The starting design is a nanobody (VHH) directed at a response regulator from Spirulina, and it has no reliably predicted position on that target. All structures and outcomes here are computed rather than measured, with each design judged at its predicted interface. Residues are numbered sequentially along each chain.

Target: MTHILVVEDSRTQRHLIARWLVKKNFQVTTVRDGLEALKQIRKQPPDIVLLDVVMPHMNGYEICRFLKSNRRTEQIRVILCSTKSTQIDRYWGLKQGADAYLCKPFKSKELLQTILRLVPPPTAT

Starting nanobody: QVQLVESGGGLVQAGGSLRLSCAASRRGILFSEMAWFRQAPGKEREFVAKIEGLDDDTTYGDSVKGRFTISRDNAEYLVYLQMDSLKPEDTAVYYCAARRHSRRGTGPELYDYWGQGTQVTVSS

## Round 1

The nanobody edits are Gly53 to Arg and Asp55 to Asn in CDR2, with His101 to Leu in CDR3. By the model's reckoning, this variant is a weaker binder than the starting design. CDR2 becomes more positive, but without a dependable pose no contact explains the loss.

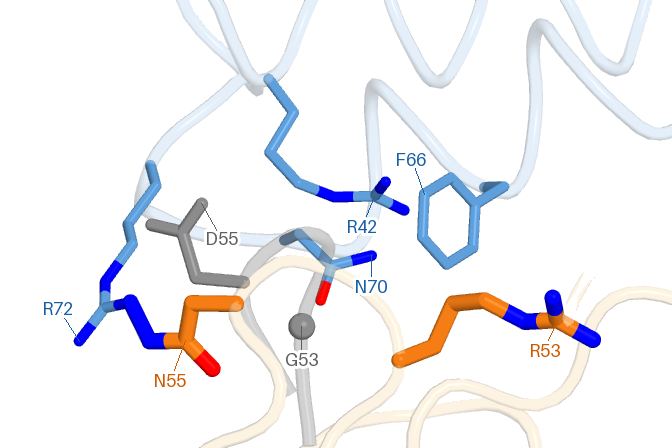
Asp55 to Asn and Gly53 to Arg, with old side chains gray, new ones orange, and target Arg42, Phe66, Asn70 and Arg72 blue. The close-ups each come from a single predicted structure, whose polar contacts are dashed; the text follows the consensus of the predictions, so the two can differ.

## Round 2

With Leu30 to Phe and Ser32 to His in CDR1, plus Ser102 to Ala in CDR3, the mutant is expected to bind less avidly than the starting design. CDR1 gains bulk and CDR3 loses a hydroxyl, while the placement stays uncertain.

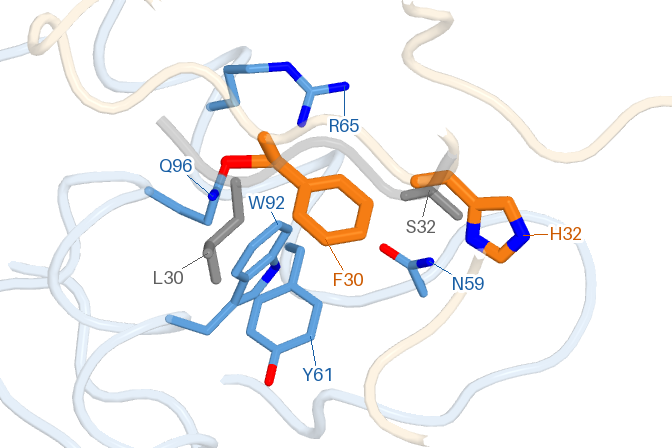
Leu30 to Phe and Ser32 to His, overlaid on the variant's pose, with target Tyr61, Arg65 and Trp92.

## Round 3

Predicted binding with Ile29 to Asp, Leu30 to Phe and Ser32 to Arg worsens. Adding charges and an aromatic ring to CDR1 yields no trustworthy interface to interpret.

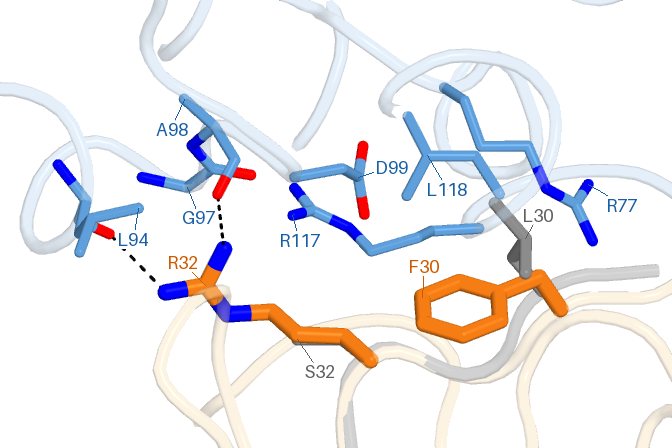
Leu30 to Phe and Ser32 to Arg, overlaid on the variant's pose, with target Arg77, Leu94 and Asp99.

## Round 4

Following Gly53 to Thr and Asp55 to Glu, the nanobody is predicted to bind more weakly. A branched residue replaces the flexible glycine and the acid lengthens, but the pose remains unresolved.

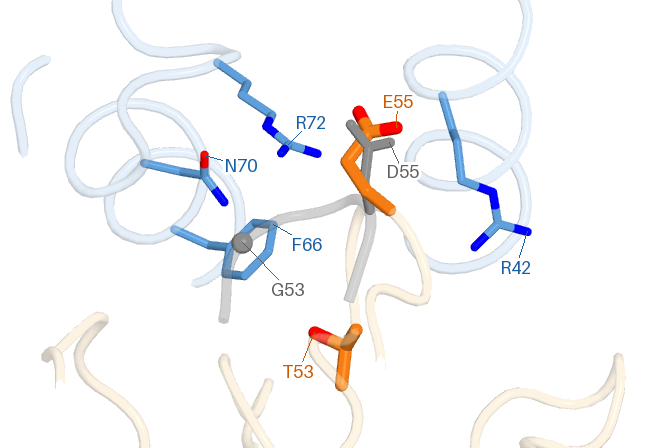
Asp55 to Glu and Gly53 to Thr, with target Arg42, Phe66, Asn70 and Arg72.

## Round 5

The Gly53 to Trp variant is, by the model's reckoning, a weaker binder than the starting design. The large ring has no dependable target partner in this background.

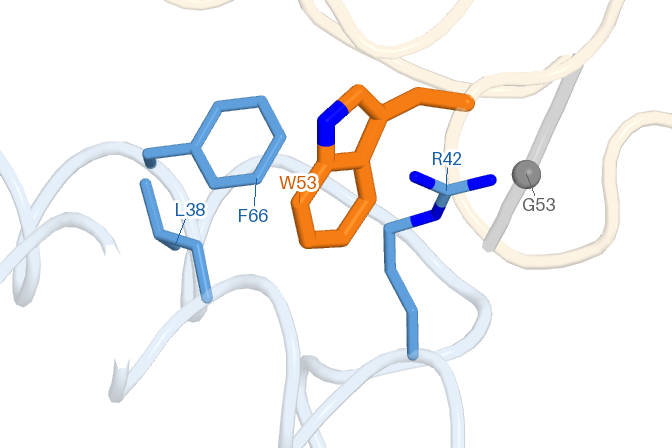
Gly53 to Trp, overlaid on the variant's pose, with target Leu38, Arg42 and Phe66.

## Round 6

The Leu30 to Ile mutant is expected to bind less avidly. Only the branching of the side chain changes, and the placement is too doubtful to show why that matters.

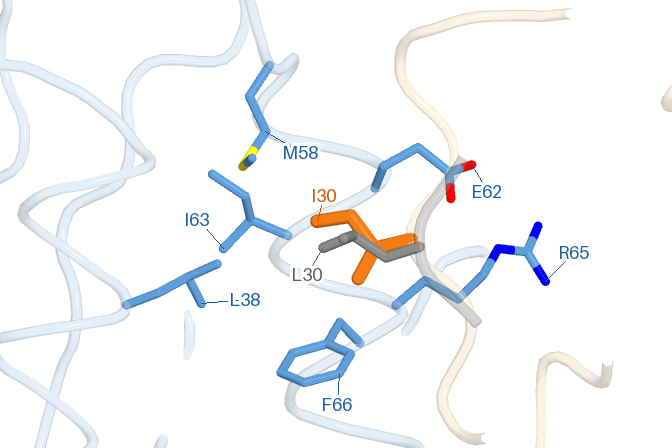
Leu30 to Ile, with target Leu38, Met58, Ile63 and Phe66.

## Round 7

With Ser32 to Ile, Gly53 to Lys and Leu54 to Gln, computed binding worsens. CDR1 becomes more hydrophobic and CDR2 more polar, again without a settled pose.

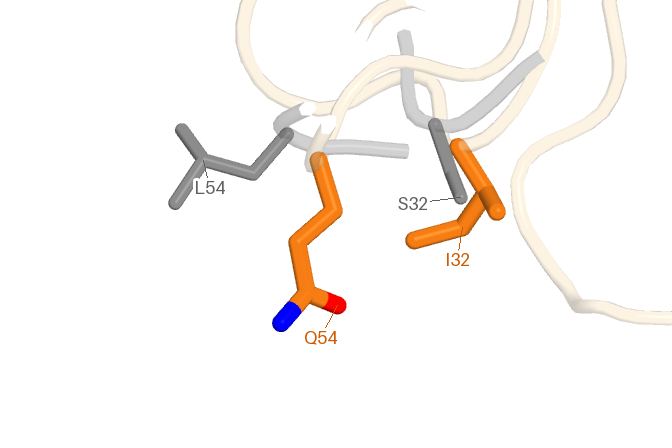
Leu54 to Gln and Ser32 to Ile, overlaid on the variant's pose, with no target residue near enough to draw.

## Round 8

Following Leu54 to Asp, the nanobody is predicted to bind more weakly. An acid replaces a hydrophobic side chain, but no reliable contacts account for the result. The starting design remains the best design so far.

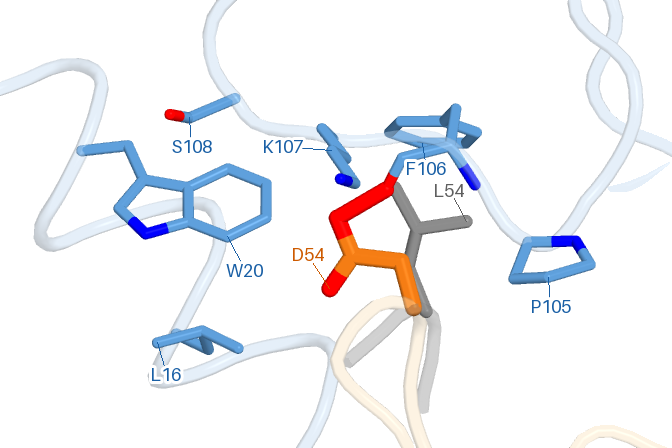
Leu54 to Asp, overlaid on the variant's pose, with target Trp20, Phe106 and Lys107.

## Round 9

The edits are Ser32 to Asn, Leu54 to Phe and Arg100 to Leu, one in each CDR. By the model's reckoning, this variant is a stronger binder than the starting design, and all three are carried forward.

A defined pose now appears against target helices and an adjoining loop. Binder Asn32 lies against target Phe66 and Asn70, hydrogen bonding to Ser69, Asn70 and the Phe66 backbone. Binder Phe54 nestles among target Ile41, Arg42, Phe66, Arg72 and Thr73, with a hydrogen bond from its backbone to Arg42. Binder Leu100 rests on target Arg65, and its backbone bonds to Arg65 and Ser69.

An aromatic ring plausibly suits this mix of hydrophobic residues and arginine stems, and removing binder Arg100 may ease repulsion near target Arg65. The edits arrive together, so none can be credited alone.

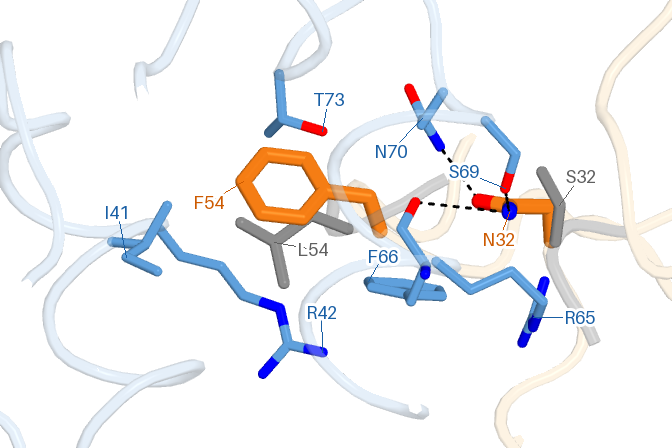
Leu54 to Phe and Ser32 to Asn, with target Ile41, Arg42, Phe66, Ser69 and Asn70.

## Round 10

The Gly53 to Trp mutant is expected to bind more avidly than the best design so far, and the edit is kept. Where glycine only grazes target Arg42 and Phe66, tryptophan presses against both and against Leu38, while its backbone hydrogen bonds to Arg42. Binder Phe54 trades target Ile41 for Pro45, binder Leu30 loses its packing against target Glu62, and binder Asn32 loses its bond to the target Phe66 backbone.

The added buried surface seems to outweigh these losses. The same edit is unfavorable in round 5, which suggests that its benefit depends on the round 9 edits.

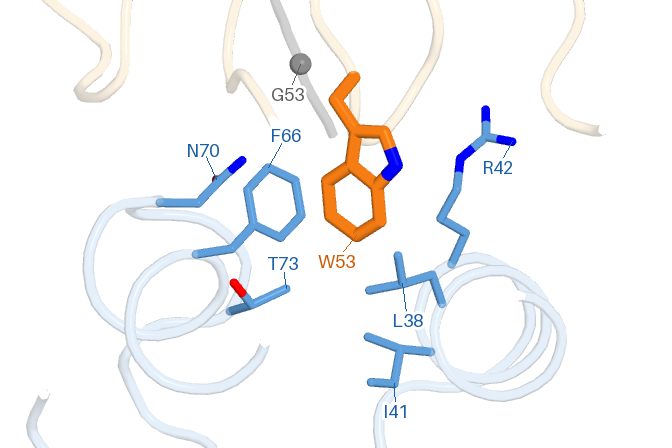
Gly53 to Trp, with target Leu38, Ile41, Arg42 and Phe66.

## Round 11

Predicted binding with Asp55 to Glu worsens, so aspartate stays. Binder Asp55 forms a salt bridge with target Arg72, whereas glutamate merely brushes target Arg42. Binder Asp57 takes over the bridge, but binder Phe54 loses its backbone bond to target Arg42. Since the charge is unchanged, side-chain length appears to matter.

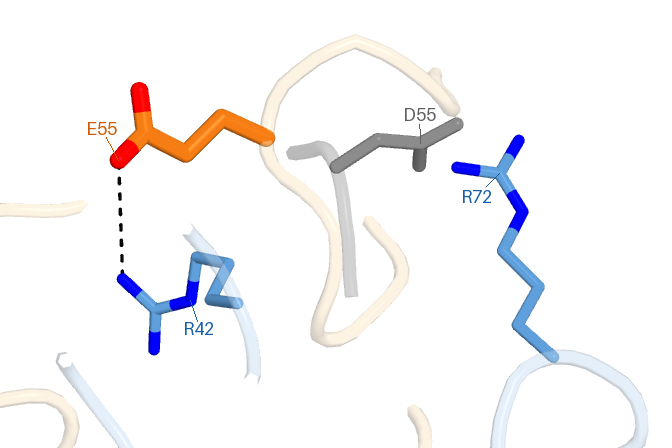
Asp55 to Glu, with target Arg42 and Arg72.

## Round 12

Following His101 to Lys, the nanobody is predicted to bind more strongly, and the edit is retained. Both side chains lean on target Ser69, while binder Leu30 regains its packing against target Glu62. Lysine forms no salt bridge, so the benefit may be indirect.

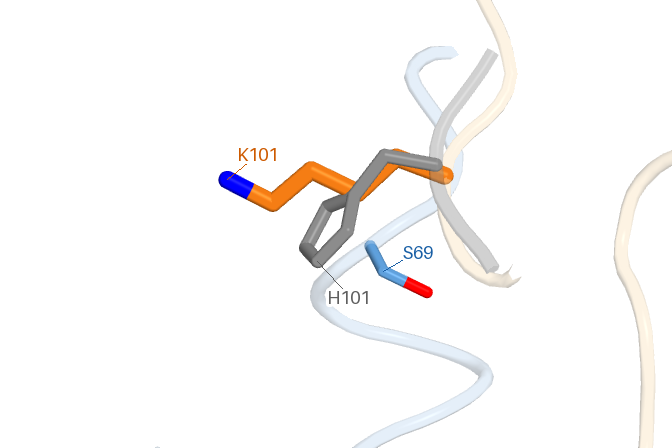
His101 to Lys, with target Ser69.

## Round 13

The variant with Gly28 to Asp in CDR1 and Arg104 to Asp in CDR3 is, by the model's reckoning, a stronger binder than the best design so far. Both edits are carried forward.

Binder position 28 stays in marginal contact with target His57 and Glu62 and no longer reaches Met58. Binder Arg104 has no consistent partner, whereas Asp104 just reaches target Arg71. Binder Asn32 and Leu100 lose their hydrogen bonds to target Ser69. A more negative binder may better complement this arginine-rich surface, though neither edit is tested alone.

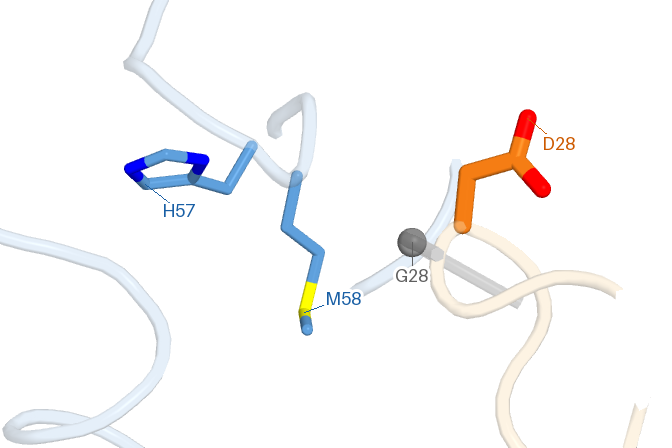
Gly28 to Asp, with target His57 and Met58.

## Round 14

The Arg99 to Ala mutant is expected to bind more avidly and becomes the best design so far. Neither side chain at this CDR3 position holds a contact with the target, so contacts do not explain the gain. Reduced long-range repulsion is one possibility.

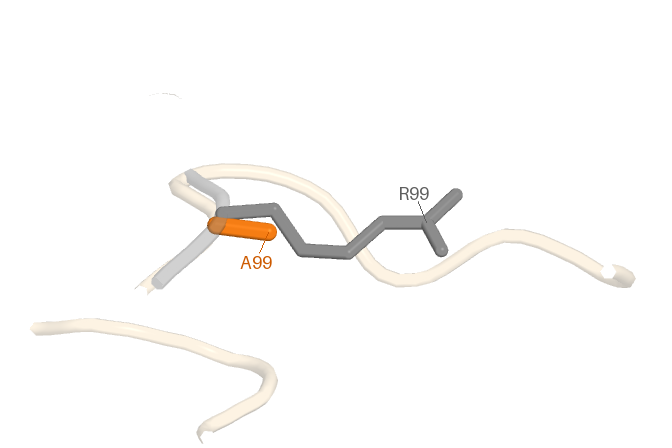
Arg99 to Ala, with no target residue near enough to draw.

## Round 15

With Asp28 to Phe, Phe31 to Glu and Asp56 to Ile, computed binding worsens sharply, and the edits are dropped. The variant can no longer be placed reliably. Beforehand, binder Asp28 and Phe31 only skim the target, the latter at Phe66, while binder Asp56 forms a salt bridge with target Arg42. Losing that bridge may contribute, as may a change in CDR1 shape, but the effects cannot be separated.

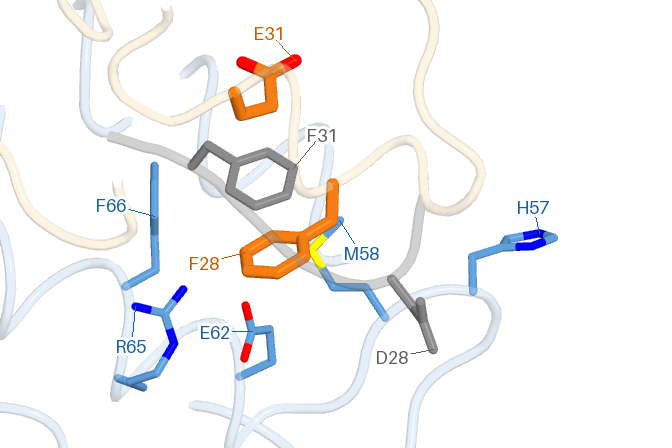
Asp28 to Phe and Phe31 to Glu, overlaid on the earlier pose, with target His57, Glu62 and Phe66.

## Round 16

Following Trp53 to Ile, the nanobody is predicted to bind far more weakly, so tryptophan stays. Isoleucine maintains none of the ring's contacts with target Leu38, Arg42 and Phe66. Binder Phe54 gains packing against target Ile41, Arg42 and Phe66 but loses its backbone bond to Arg42. Binder Leu30 parts from target Leu38, and binder Ser102 loses its bond to the target Arg71 backbone. Hydrophobicity alone seems insufficient without the reach of the broad indole ring.

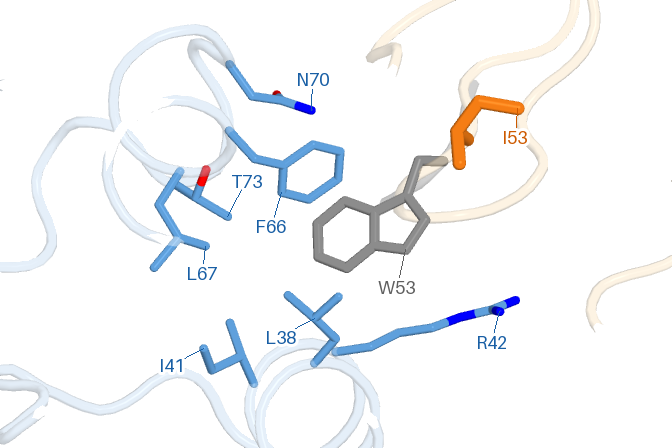
Trp53 to Ile, with target Leu38, Ile41, Arg42 and Phe66.

## Round 17

The variant with Leu30 to Asp and Asp55 to Gln is, by the model's reckoning, a far weaker binder than the best design so far, and neither edit is kept.

Binder Leu30 fits against target Leu38, Met58, Glu62, Ile63 and Phe66, with its backbone bonded to Glu62 and Arg65. Aspartate retains only the Phe66 contact. Neutral Gln55 gives up the salt bridge to target Arg72 and only grazes target Arg42 and Lys43. Binder Leu100 releases target Arg65, and binder Phe54 swaps its backbone bond to target Arg42 for packing.

New salt bridges from binder Glu52 and Asp57 to target Arg71 and Arg72, respectively, do not compensate. An acid probably suits the hydrophobic patch beside target Glu62 poorly, though either edit could drive the loss.

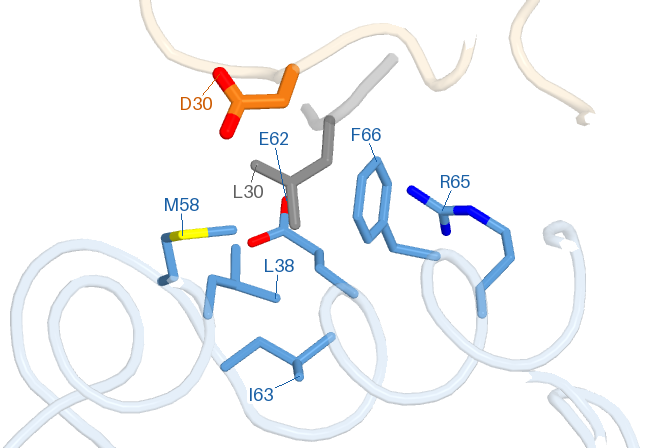
Leu30 to Asp, with target Leu38, Met58, Glu62, Ile63 and Phe66.

## The resulting design

The overall best is the round 14 design, which has a confidently modelled interface and far better predicted binding than the start. It carries Gly28 to Asp, Ser32 to Asn, Gly53 to Trp, Leu54 to Phe, Arg99 to Ala, Arg100 to Leu, His101 to Lys and Arg104 to Asp.

Final nanobody: QVQLVESGGGLVQAGGSLRLSCAASRRDILFNEMAWFRQAPGKEREFVAKIEWFDDDTTYGDSVKGRFTISRDNAEYLVYLQMDSLKPEDTAVYYCAAALKSRDGTGPELYDYWGQGTQVTVSS

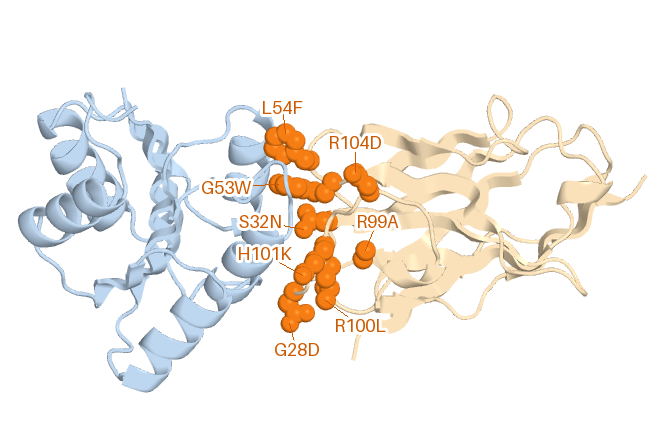
The final complex, with the target pale blue, the binder pale orange and side chains that differ from the start as orange spheres.

The predictions favor a hydrophobic center around target Leu38 and Phe66, covered by an aliphatic Leu30 and a large aromatic Trp53 on the binder. Beside them, binder Phe54 meets target Pro45, Arg72 and Thr73, and framework Tyr77 meets target Leu35. The small amide of binder Asn32 hydrogen bonds to target Asn70 and, in the final structure, the Phe66 backbone. Binder Leu100, Lys101 and Ser102 run along target Arg65 and Ser69 to Arg71, through packing and backbone hydrogen bonds.

Around that center, the predictions favor acids. In the final structure, binder Asp55, Asp56 and Asp104 form salt bridges with target Arg72, Arg42 and Arg71, respectively. Designs with fewer CDR3 arginines fare better, although binder Lys101 shows that positive charge can be accommodated, and the nanobody's own framework Arg72 remains near target Arg42. The predictions argue against shrinking Trp53 or lengthening Asp55 and, less conclusively because the edits are combined, against charging Leu30 or removing the acids at binder positions 55 and 56.